# Mutating a nanobody against a Tox-MPTase4 domain

The starting design is a 123-residue nanobody that sits across a mostly helical face of its target, a Tox-MPTase4 domain-containing protein from Bacillales. Every structure and binding effect described here is computed, with nothing measured.

Target sequence: MKSNPTLYEVWHELSHYIQYKQIGKEAYSNLPRTSGPVPMNDLTKFNAPEQFVYDMLSNNPKRWNSLNEAEQLHANWYITQYGGIR

Starting nanobody: QVQLQESGGGLVQAGGSLRVSCAASGRTFDIALTAWFRQAPGKEREFLAAMFGDGKTLYGDSVRGRFTISRDYAKNSVDLQLDGLRPEDTAVYYCAAILVDDDVNIDDVDFYWGQGTQVTVSS

Modelled complex:
């Protein structure tokens, strides 16, 4: 299904780029990650790139508040599927 | 810093086309993303399209294949082709950019905005 491009999607992609830029290609390639959803109760798995995206949004009130309610719900849902706890 | 100058707006009849351009100057090497938004009176600013530094594009749902973002390397501009225009497309169209360099402070990452260009579509 084609995704709905939104301001969330812009920040999502940009956040991956920022992380890559900050740590470099080799370190970014070696970050722990999964190829699919990671249930929150499975503490043995972690998706570092996706957690970084969530932190970029949720830890910055200006960015978080620029998202509409549906985008905020999506961000919270997405991290429960792909992030894990660290 | 970066300076963004929009151009190409104007008055057009419904069904017509316009091309709006965003010319960048200054620290253009650091531009990670250039995006187009629009804002009609009394409405919130609406995301239309984005072009990343590597050429990847994203489009807002409301434009449904009618608008096309592209880069003109000779002019160092990011353009938005507006086709099939309707009266409800009337708005100020804004260019915006995000800069990321090696010393990026993520708390300071935000859009730099242009002044906007008016697009008016008459029936």

Numbering runs sequentially along each chain rather than following an antibody scheme, and mutations always belong to the binder.

The binder's CDR1, CDR2 and framework cover target Thr6, Glu9, Val10, Glu13, Leu14 and Tyr17. Its CDR3 lies over target Trp11, Leu14 and Ile18 and reaches Met56 and Arg63. Binder Lys56, Asp102 and Asp110 form salt bridges with target Glu13, Lys21 and Lys62, respectively.

## 1. What do Leu33Val, Val104Phe and Phe111Met do?

Leu33 rests on target Val10 and Val104 on target Gln22, while Phe111 grazes target Leu7 and Trp11. The variant outperforms the start in silico and becomes the best design so far.

Phe104 spreads over target Tyr17, Ile18 and Lys21, with a backbone hydrogen bond to Gln22. Val33 and Val100 gain target Leu14, and Met111 remains peripheral. The added nonpolar packing plausibly outweighs losing Asp102's salt bridge and two other contacts with target Tyr17.

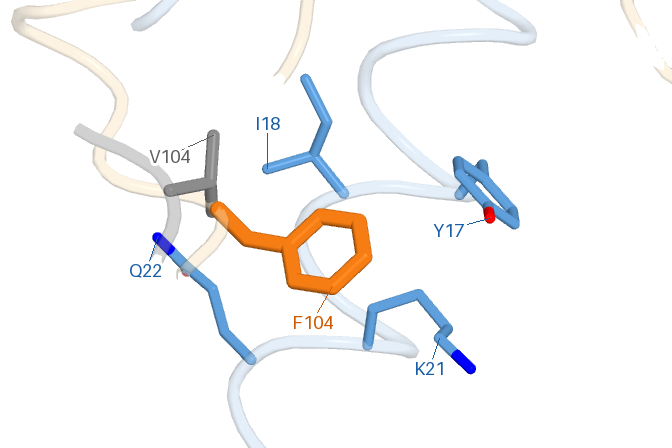
Val104Phe beside target Tyr17, Ile18, Lys21 and Gln22, with the old side chain gray, the new one orange and target residues blue. Each close-up shows one of several predicted models, with close polar atoms joined by dashes; a bond that most other predictions lack is treated as absent in the text.

## 2. How do Lys56Glu, Leu58Asn and Ile106His fare?

Lys56 pairs with target Glu13, Leu58 covers target Glu9 and Val10, and Ile106 touches target Met56 and Arg63. Binding is predicted to be far weaker.

No reliable pose emerges. Glu56 would face a like charge, and two hydrophobic contacts turn polar, so several causes are plausible.

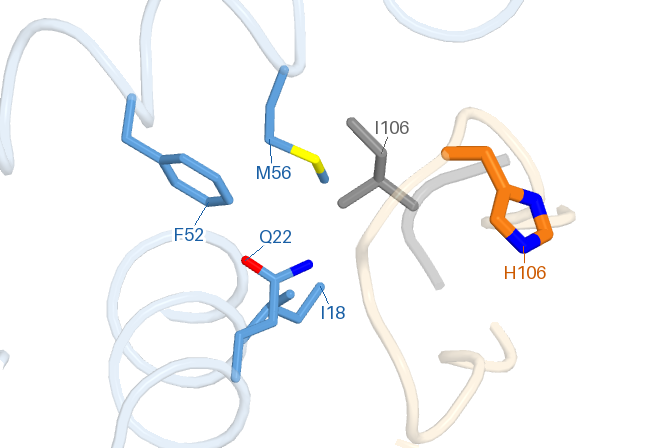
Ile106His, overlaid on the earlier pose, near target Phe52 and Met56.

## 3. What follows from Phe52Ala, Lys56His and Ile106Thr?

Binder Phe52 lies against target Val10 and Glu13, Lys56 holds its salt bridge, and Ile106 meets target Met56. The set is expected to reduce affinity sharply.

Ala52 loses contact and His56 only brushes target Glu13. Thr106 keeps its contacts and adds target Phe52, so CDR2 is the likelier problem.

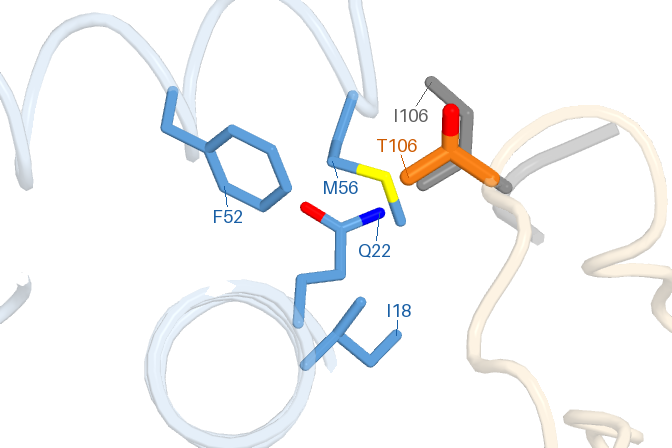
Ile106Thr near target Phe52 and Met56.

## 4. What about Lys56Leu, Tyr59Phe and Val109Thr?

Lys56 pairs with target Glu13 and Tyr59 skims target Thr6. Val109 contacts target Trp11 and hydrogen-bonds through its backbone to target Arg63. The variant underperforms badly in silico.

Leu56 and Phe59 make no lasting contact, and Thr109 merely grazes target Lys62. Losing anchors in two loops probably loosens the whole interface.

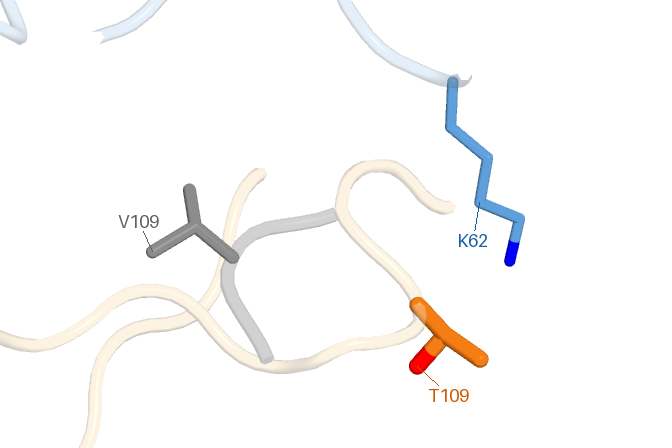
Val109Thr near target Lys62, with the old binder overlaid on the new pose.

## 5. How does CDR3 take Ile98Asn, Phe104Leu and Ile106Val?

Ile98 sits on target Trp11 and Leu14, Phe104 spans target Tyr17, Ile18 and Lys21, and Ile106 touches target Met56. The combination is computed to be strongly unfavorable.

The pose is uncertain. A polar amide would suit Ile98's hydrophobic surroundings poorly, though the lost ring at 104 may also matter.

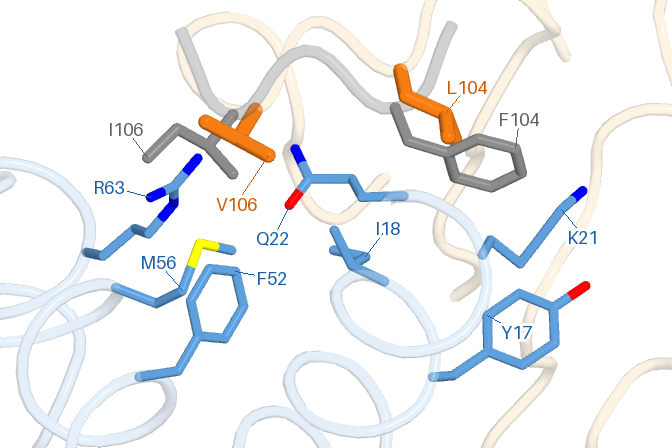
Ile106Val and Phe104Leu near target Tyr17, Ile18, Lys21 and Met56.

## 6. Where do Val33Trp, Lys56Arg and Leu58His lead?

Val33 contacts target Val10 and Leu14, Lys56 target Glu13, and Leu58 target Glu9 and Val10. This variant is predicted to bind much more weakly.

Trp33 and Arg56 keep their partners, but the pose shifts. His58 moves to the target's N-terminus, and framework Phe37 and Phe47 lose their packing, perhaps displaced by the added bulk.

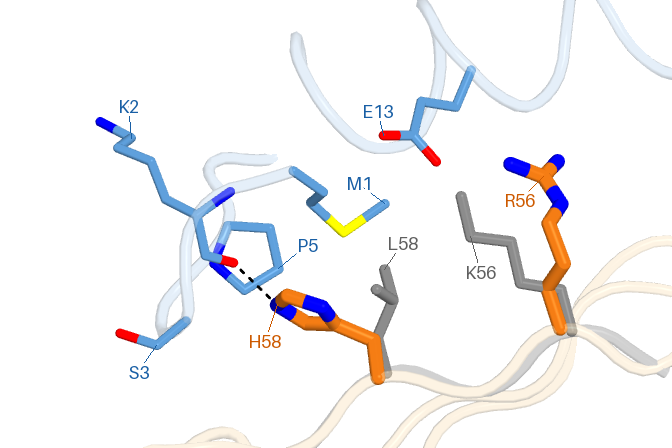
Leu58His and Lys56Arg near target Met1, Lys2, Ser3 and Glu13, with the old binder overlaid on the new pose.

## 7. What comes of Phe52Tyr, Leu58Tyr and Ile98Asp?

Binder Phe52 and Leu58 share target Val10, while Ile98 covers target Trp11 and Leu14. A large drop in affinity is expected.

No dependable pose is found. Burying aspartate's charge against nonpolar side chains would be costly, although the tyrosines cannot be cleared.

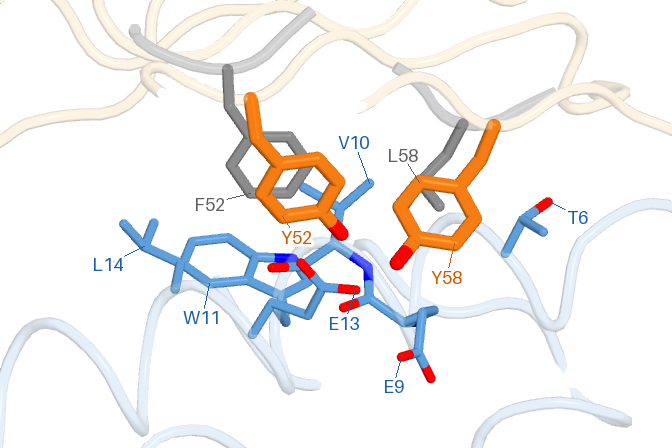
Phe52Tyr and Leu58Tyr, overlaid on the earlier pose, near target Glu9, Val10 and Glu13.

## 8. What is the effect of Ala50Ser, Leu58Gly and Tyr59Thr?

Ala50 and Tyr59 lightly touch target Val10 and Thr6, respectively, and Leu58 lies on target Glu9 and Val10. Predicted binding is about unchanged, and the mutations are not kept.

All three new residues only skim the target. Binder Asp61 gains a hydrogen bond to target Asn4, while binder Glu44 nears the like-charged target Glu69. Leu58's packing appears dispensable here.

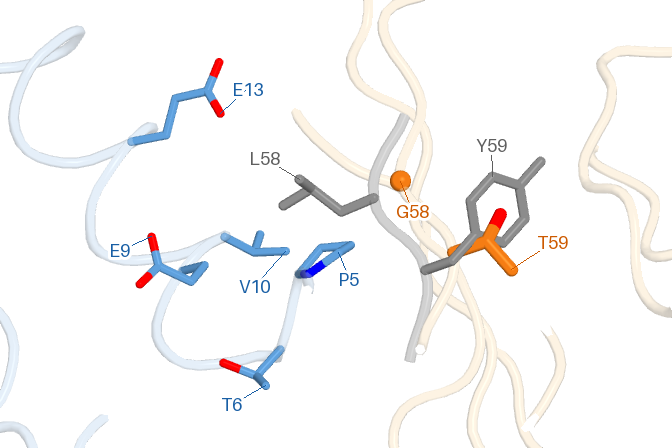
Leu58Gly and Tyr59Thr near target Pro5, Thr6, Glu9 and Val10.

## 9. How do Phe104Ile, Ile106Val and Met111Phe play out?

Phe104 covers target Tyr17, Ile18 and Lys21, Ile106 meets target Met56, and Met111 brushes target Leu7, Trp11 and Ser66. In silico, the variant underperforms by a wide margin.

Val106 preserves its contacts, but Ile104 just grazes target Gln22 and Phe111 target Val10. Asp102's salt bridge returns, apparently too little to replace the ring's packing.

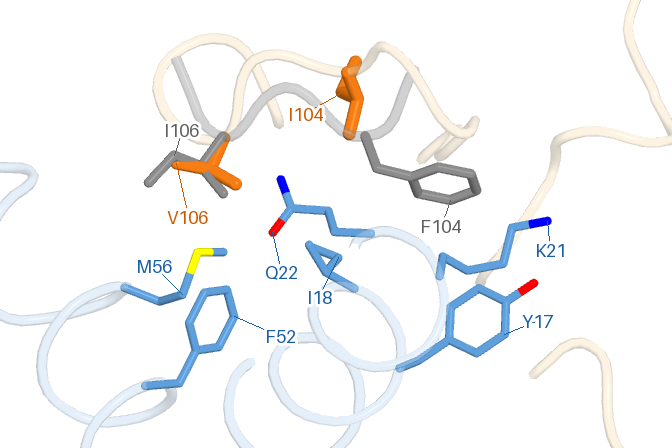
Ile106Val and Phe104Ile near target Tyr17, Ile18, Gln22 and Met56.

## 10. What happens with Phe52Ile, Tyr59Arg and Ile98Phe?

Binder Phe52 touches target Val10 and Glu13, Tyr59 skims target Thr6, and Ile98 contacts target Trp11 and Leu14. The set is computed to be highly unfavorable.

Phe98 adds target Leu7 and Val10, and Arg59 stays marginal. However, Ile52, Val33 and Leu58 all lose target Val10, and Val100 loses target Leu14. The larger ring may crowd out its neighbors.

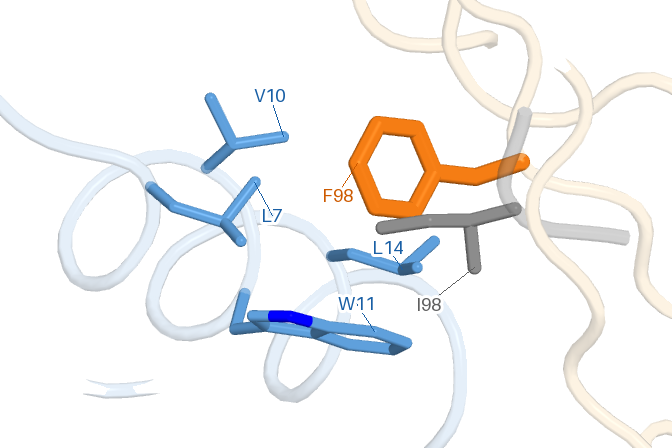
Ile98Phe among target Leu7, Val10, Trp11 and Leu14.

## 11. What do Ala32Tyr, Leu58Asn and Phe104Tyr bring?

Ala32 grazes target Leu14, Leu58 covers target Glu9 and Val10, and Phe104 spans target Tyr17, Ile18 and Lys21. Much weaker binding is predicted.

Tyr32 gains packing on target Leu14 and Tyr17, Asn58 retains only light contact, and Tyr104 loses target Ile18. These modest changes do not explain so large a drop.

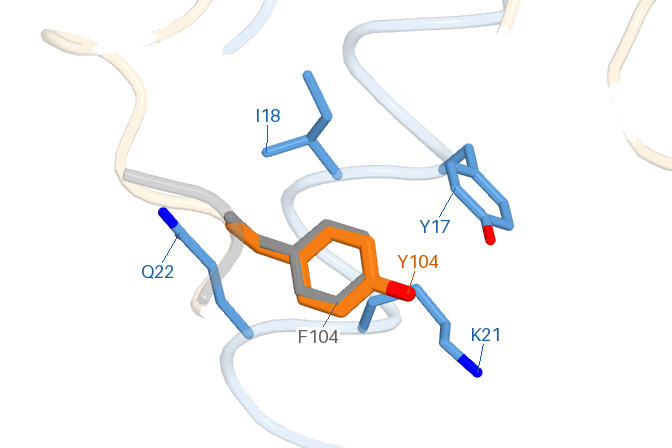
Phe104Tyr beside target Tyr17, Ile18, Lys21 and Gln22.

## 12. How does CDR3 respond to Val100Tyr, Phe104Met and Ile106Met?

Val100 rests on target Leu14 and Ile18, Phe104 on target Tyr17, Ile18 and Lys21, and Ile106 on target Met56. These mutations are expected to reduce affinity greatly.

Tyr100 loses target Leu14 and Met104 has no stable contact. Met106 adds target Ile18 and Asp110 regains its salt bridge, which seemingly cannot offset the lost packing.

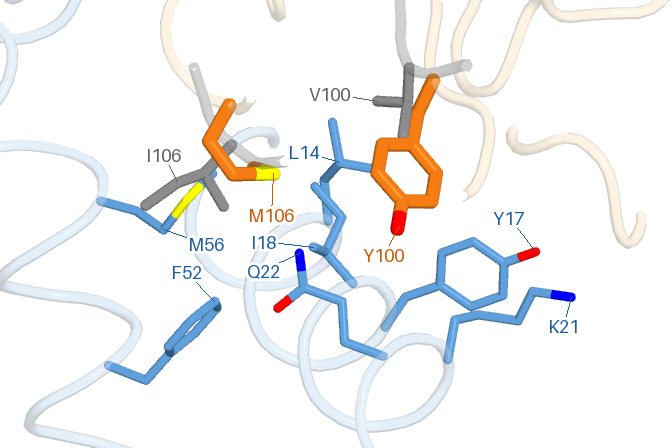
Ile106Met and Val100Tyr near target Leu14, Ile18 and Met56.

## 13. What results from Phe29Ser, Phe104Ile and Val109Phe?

Phe29 has no consistent target contact, Phe104 lies across the target's Tyr17 patch, and Val109 touches target Trp11 and Arg63. The variant heavily underperforms in silico.

Its placement is unresolved. Phe109 may be too bulky beside target Trp11, and the ring at 104 is gone too.

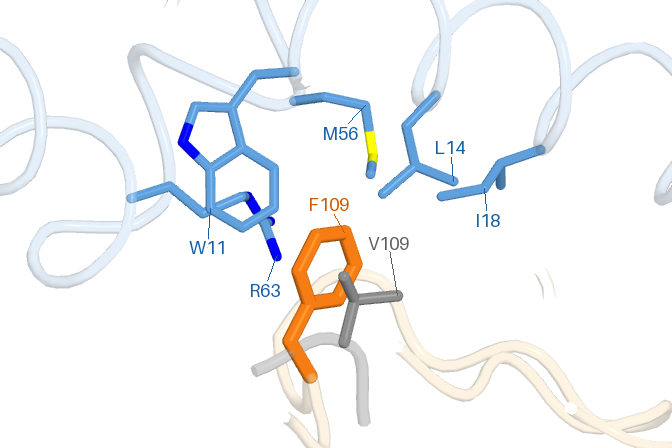
Val109Phe near target Trp11, Met56 and Arg63.

## 14. What about Val33Ile, Ala50Lys and Leu58Phe?

Val33 and Leu58 both press on target Val10, which Ala50 touches lightly. The computed effect is severely unfavorable.

No trustworthy pose results. Three larger side chains, one charged, may overfill the space around target Val10.

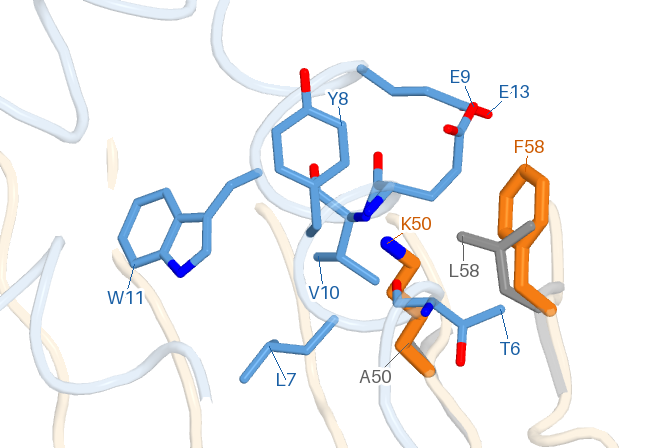
Leu58Phe and Ala50Lys, overlaid on the earlier pose, near target Glu9, Val10 and Glu13.

## 15. Where do Phe29Ser, Phe104Val and Met111Phe take the design?

Phe29 makes no steady contact, Phe104 covers target Tyr17, Ile18 and Lys21, and Met111 skims target Leu7, Trp11 and Ser66. The variant is predicted to bind far more weakly.

Ser29 stays uninvolved, Phe111 packs against target Leu7, and Val104 retreats to target Gln22. Undoing two of round 1's mutations probably forfeits their benefit.

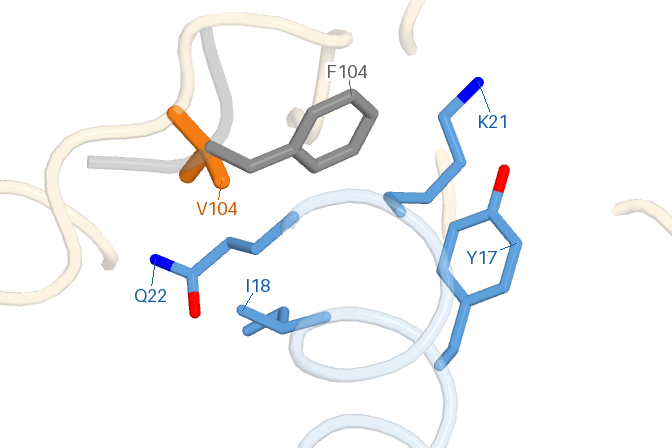
Phe104Val beside target Tyr17, Ile18, Lys21 and Gln22.

## 16. How do Tyr59Ile, Ile106Val and Asp108Glu fare?

Tyr59 grazes target Thr6, Ile106 contacts target Met56 and Arg63, and Asp108 has no steady partner. The set is expected to enhance affinity, making this the best design so far.

Val106 adds target Phe52, Val109 gains target Met56, and Leu58 gains target Pro5. Ile59 and Glu108 contribute little direct contact. CDR3 may seat more snugly, but no single mutation can be credited, and Val106 also appears in two much poorer variants.

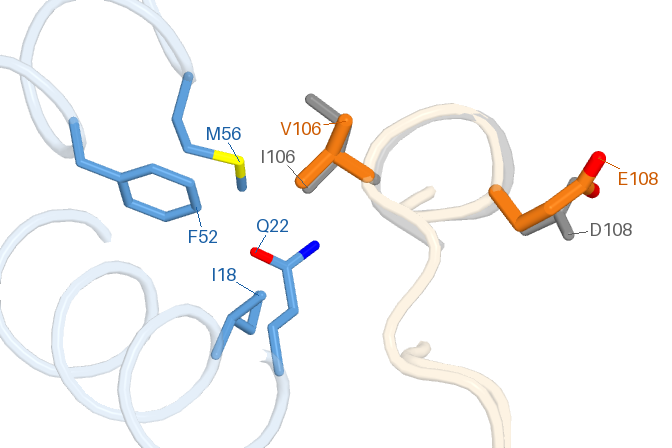
Ile106Val and Asp108Glu, with target Ile18, Gln22, Phe52 and Met56.

## 17. What do Gly53Pro, Ile59Tyr and Phe104Val do?

Gly53 has no lasting contact, Ile59 brushes target Pro5, and Phe104 now rests on target Tyr17 and Lys21. Expected affinity falls steeply.

Pro53 reaches target Tyr17, Tyr59 stays marginal, and Val104 contacts target Ile18, Lys21 and Gln22. Yet Val33 and Leu58 lose target Val10, and Val100 loses target Leu14. A stiffened CDR2 or the missing ring could be responsible.

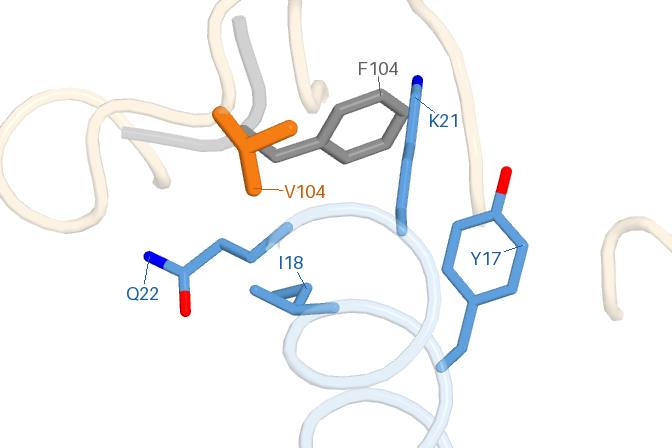
Phe104Val near target Tyr17, Ile18, Lys21 and Gln22.

## The resulting design

The best design overall comes from round 16 and carries Leu33Val, Tyr59Ile, Val104Phe, Ile106Val, Asp108Glu and Phe111Met. It is predicted to bind far more tightly than the start, with moderate confidence in the modelled interface.

Final nanobody: QVQLQESGGGLVQAGGSLRVSCAASGRTFDIAVTAWFRQAPGKEREFLAAMFGDGKTLIGDSVRGRFTISRDYAKNSVDLQLDGLRPEDTAVYYCAAILVDDDFNVDEVDMYWGQGTQVTVSS

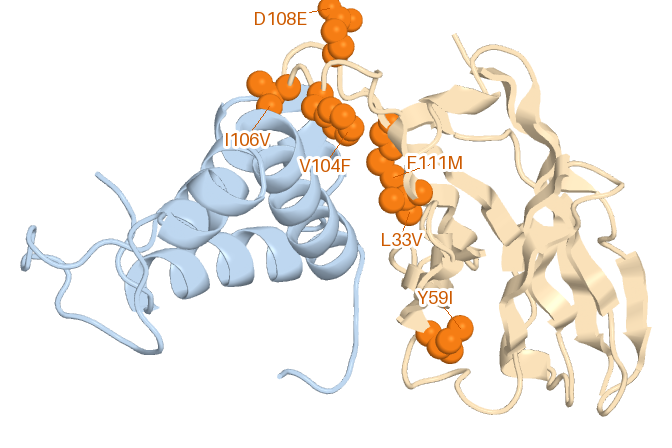
The final complex, with the target pale blue, the binder pale orange and side chains that differ from the start as orange spheres.

## What this target wants

The predictions favor hydrophobic coverage of target Val10, Trp11 and Leu14 by compact binder residues: Val33, Ile98, Val100 and Val109. Binder Phe52 and framework Phe37 and Phe47 add aromatic packing along the same helix.

They also favor phenylalanine at 104 against target Tyr17 and Lys21, and lysine at 56 opposite target Glu13. Valine at 106 suits target Phe52 and Met56, while the backbones of 106 and 109 hydrogen-bond to target Arg63. Positions 58 and 59 can accept small residues.

Since mutations always come in groups, the warnings are inferences. The predictions argue against polar residues at 98 or 109, extra bulk around target Val10 and Trp11, removing the positive charge at 56, and replacing Phe104. New contacts elsewhere do not appear to repay lost packing on target Val10 and Leu14.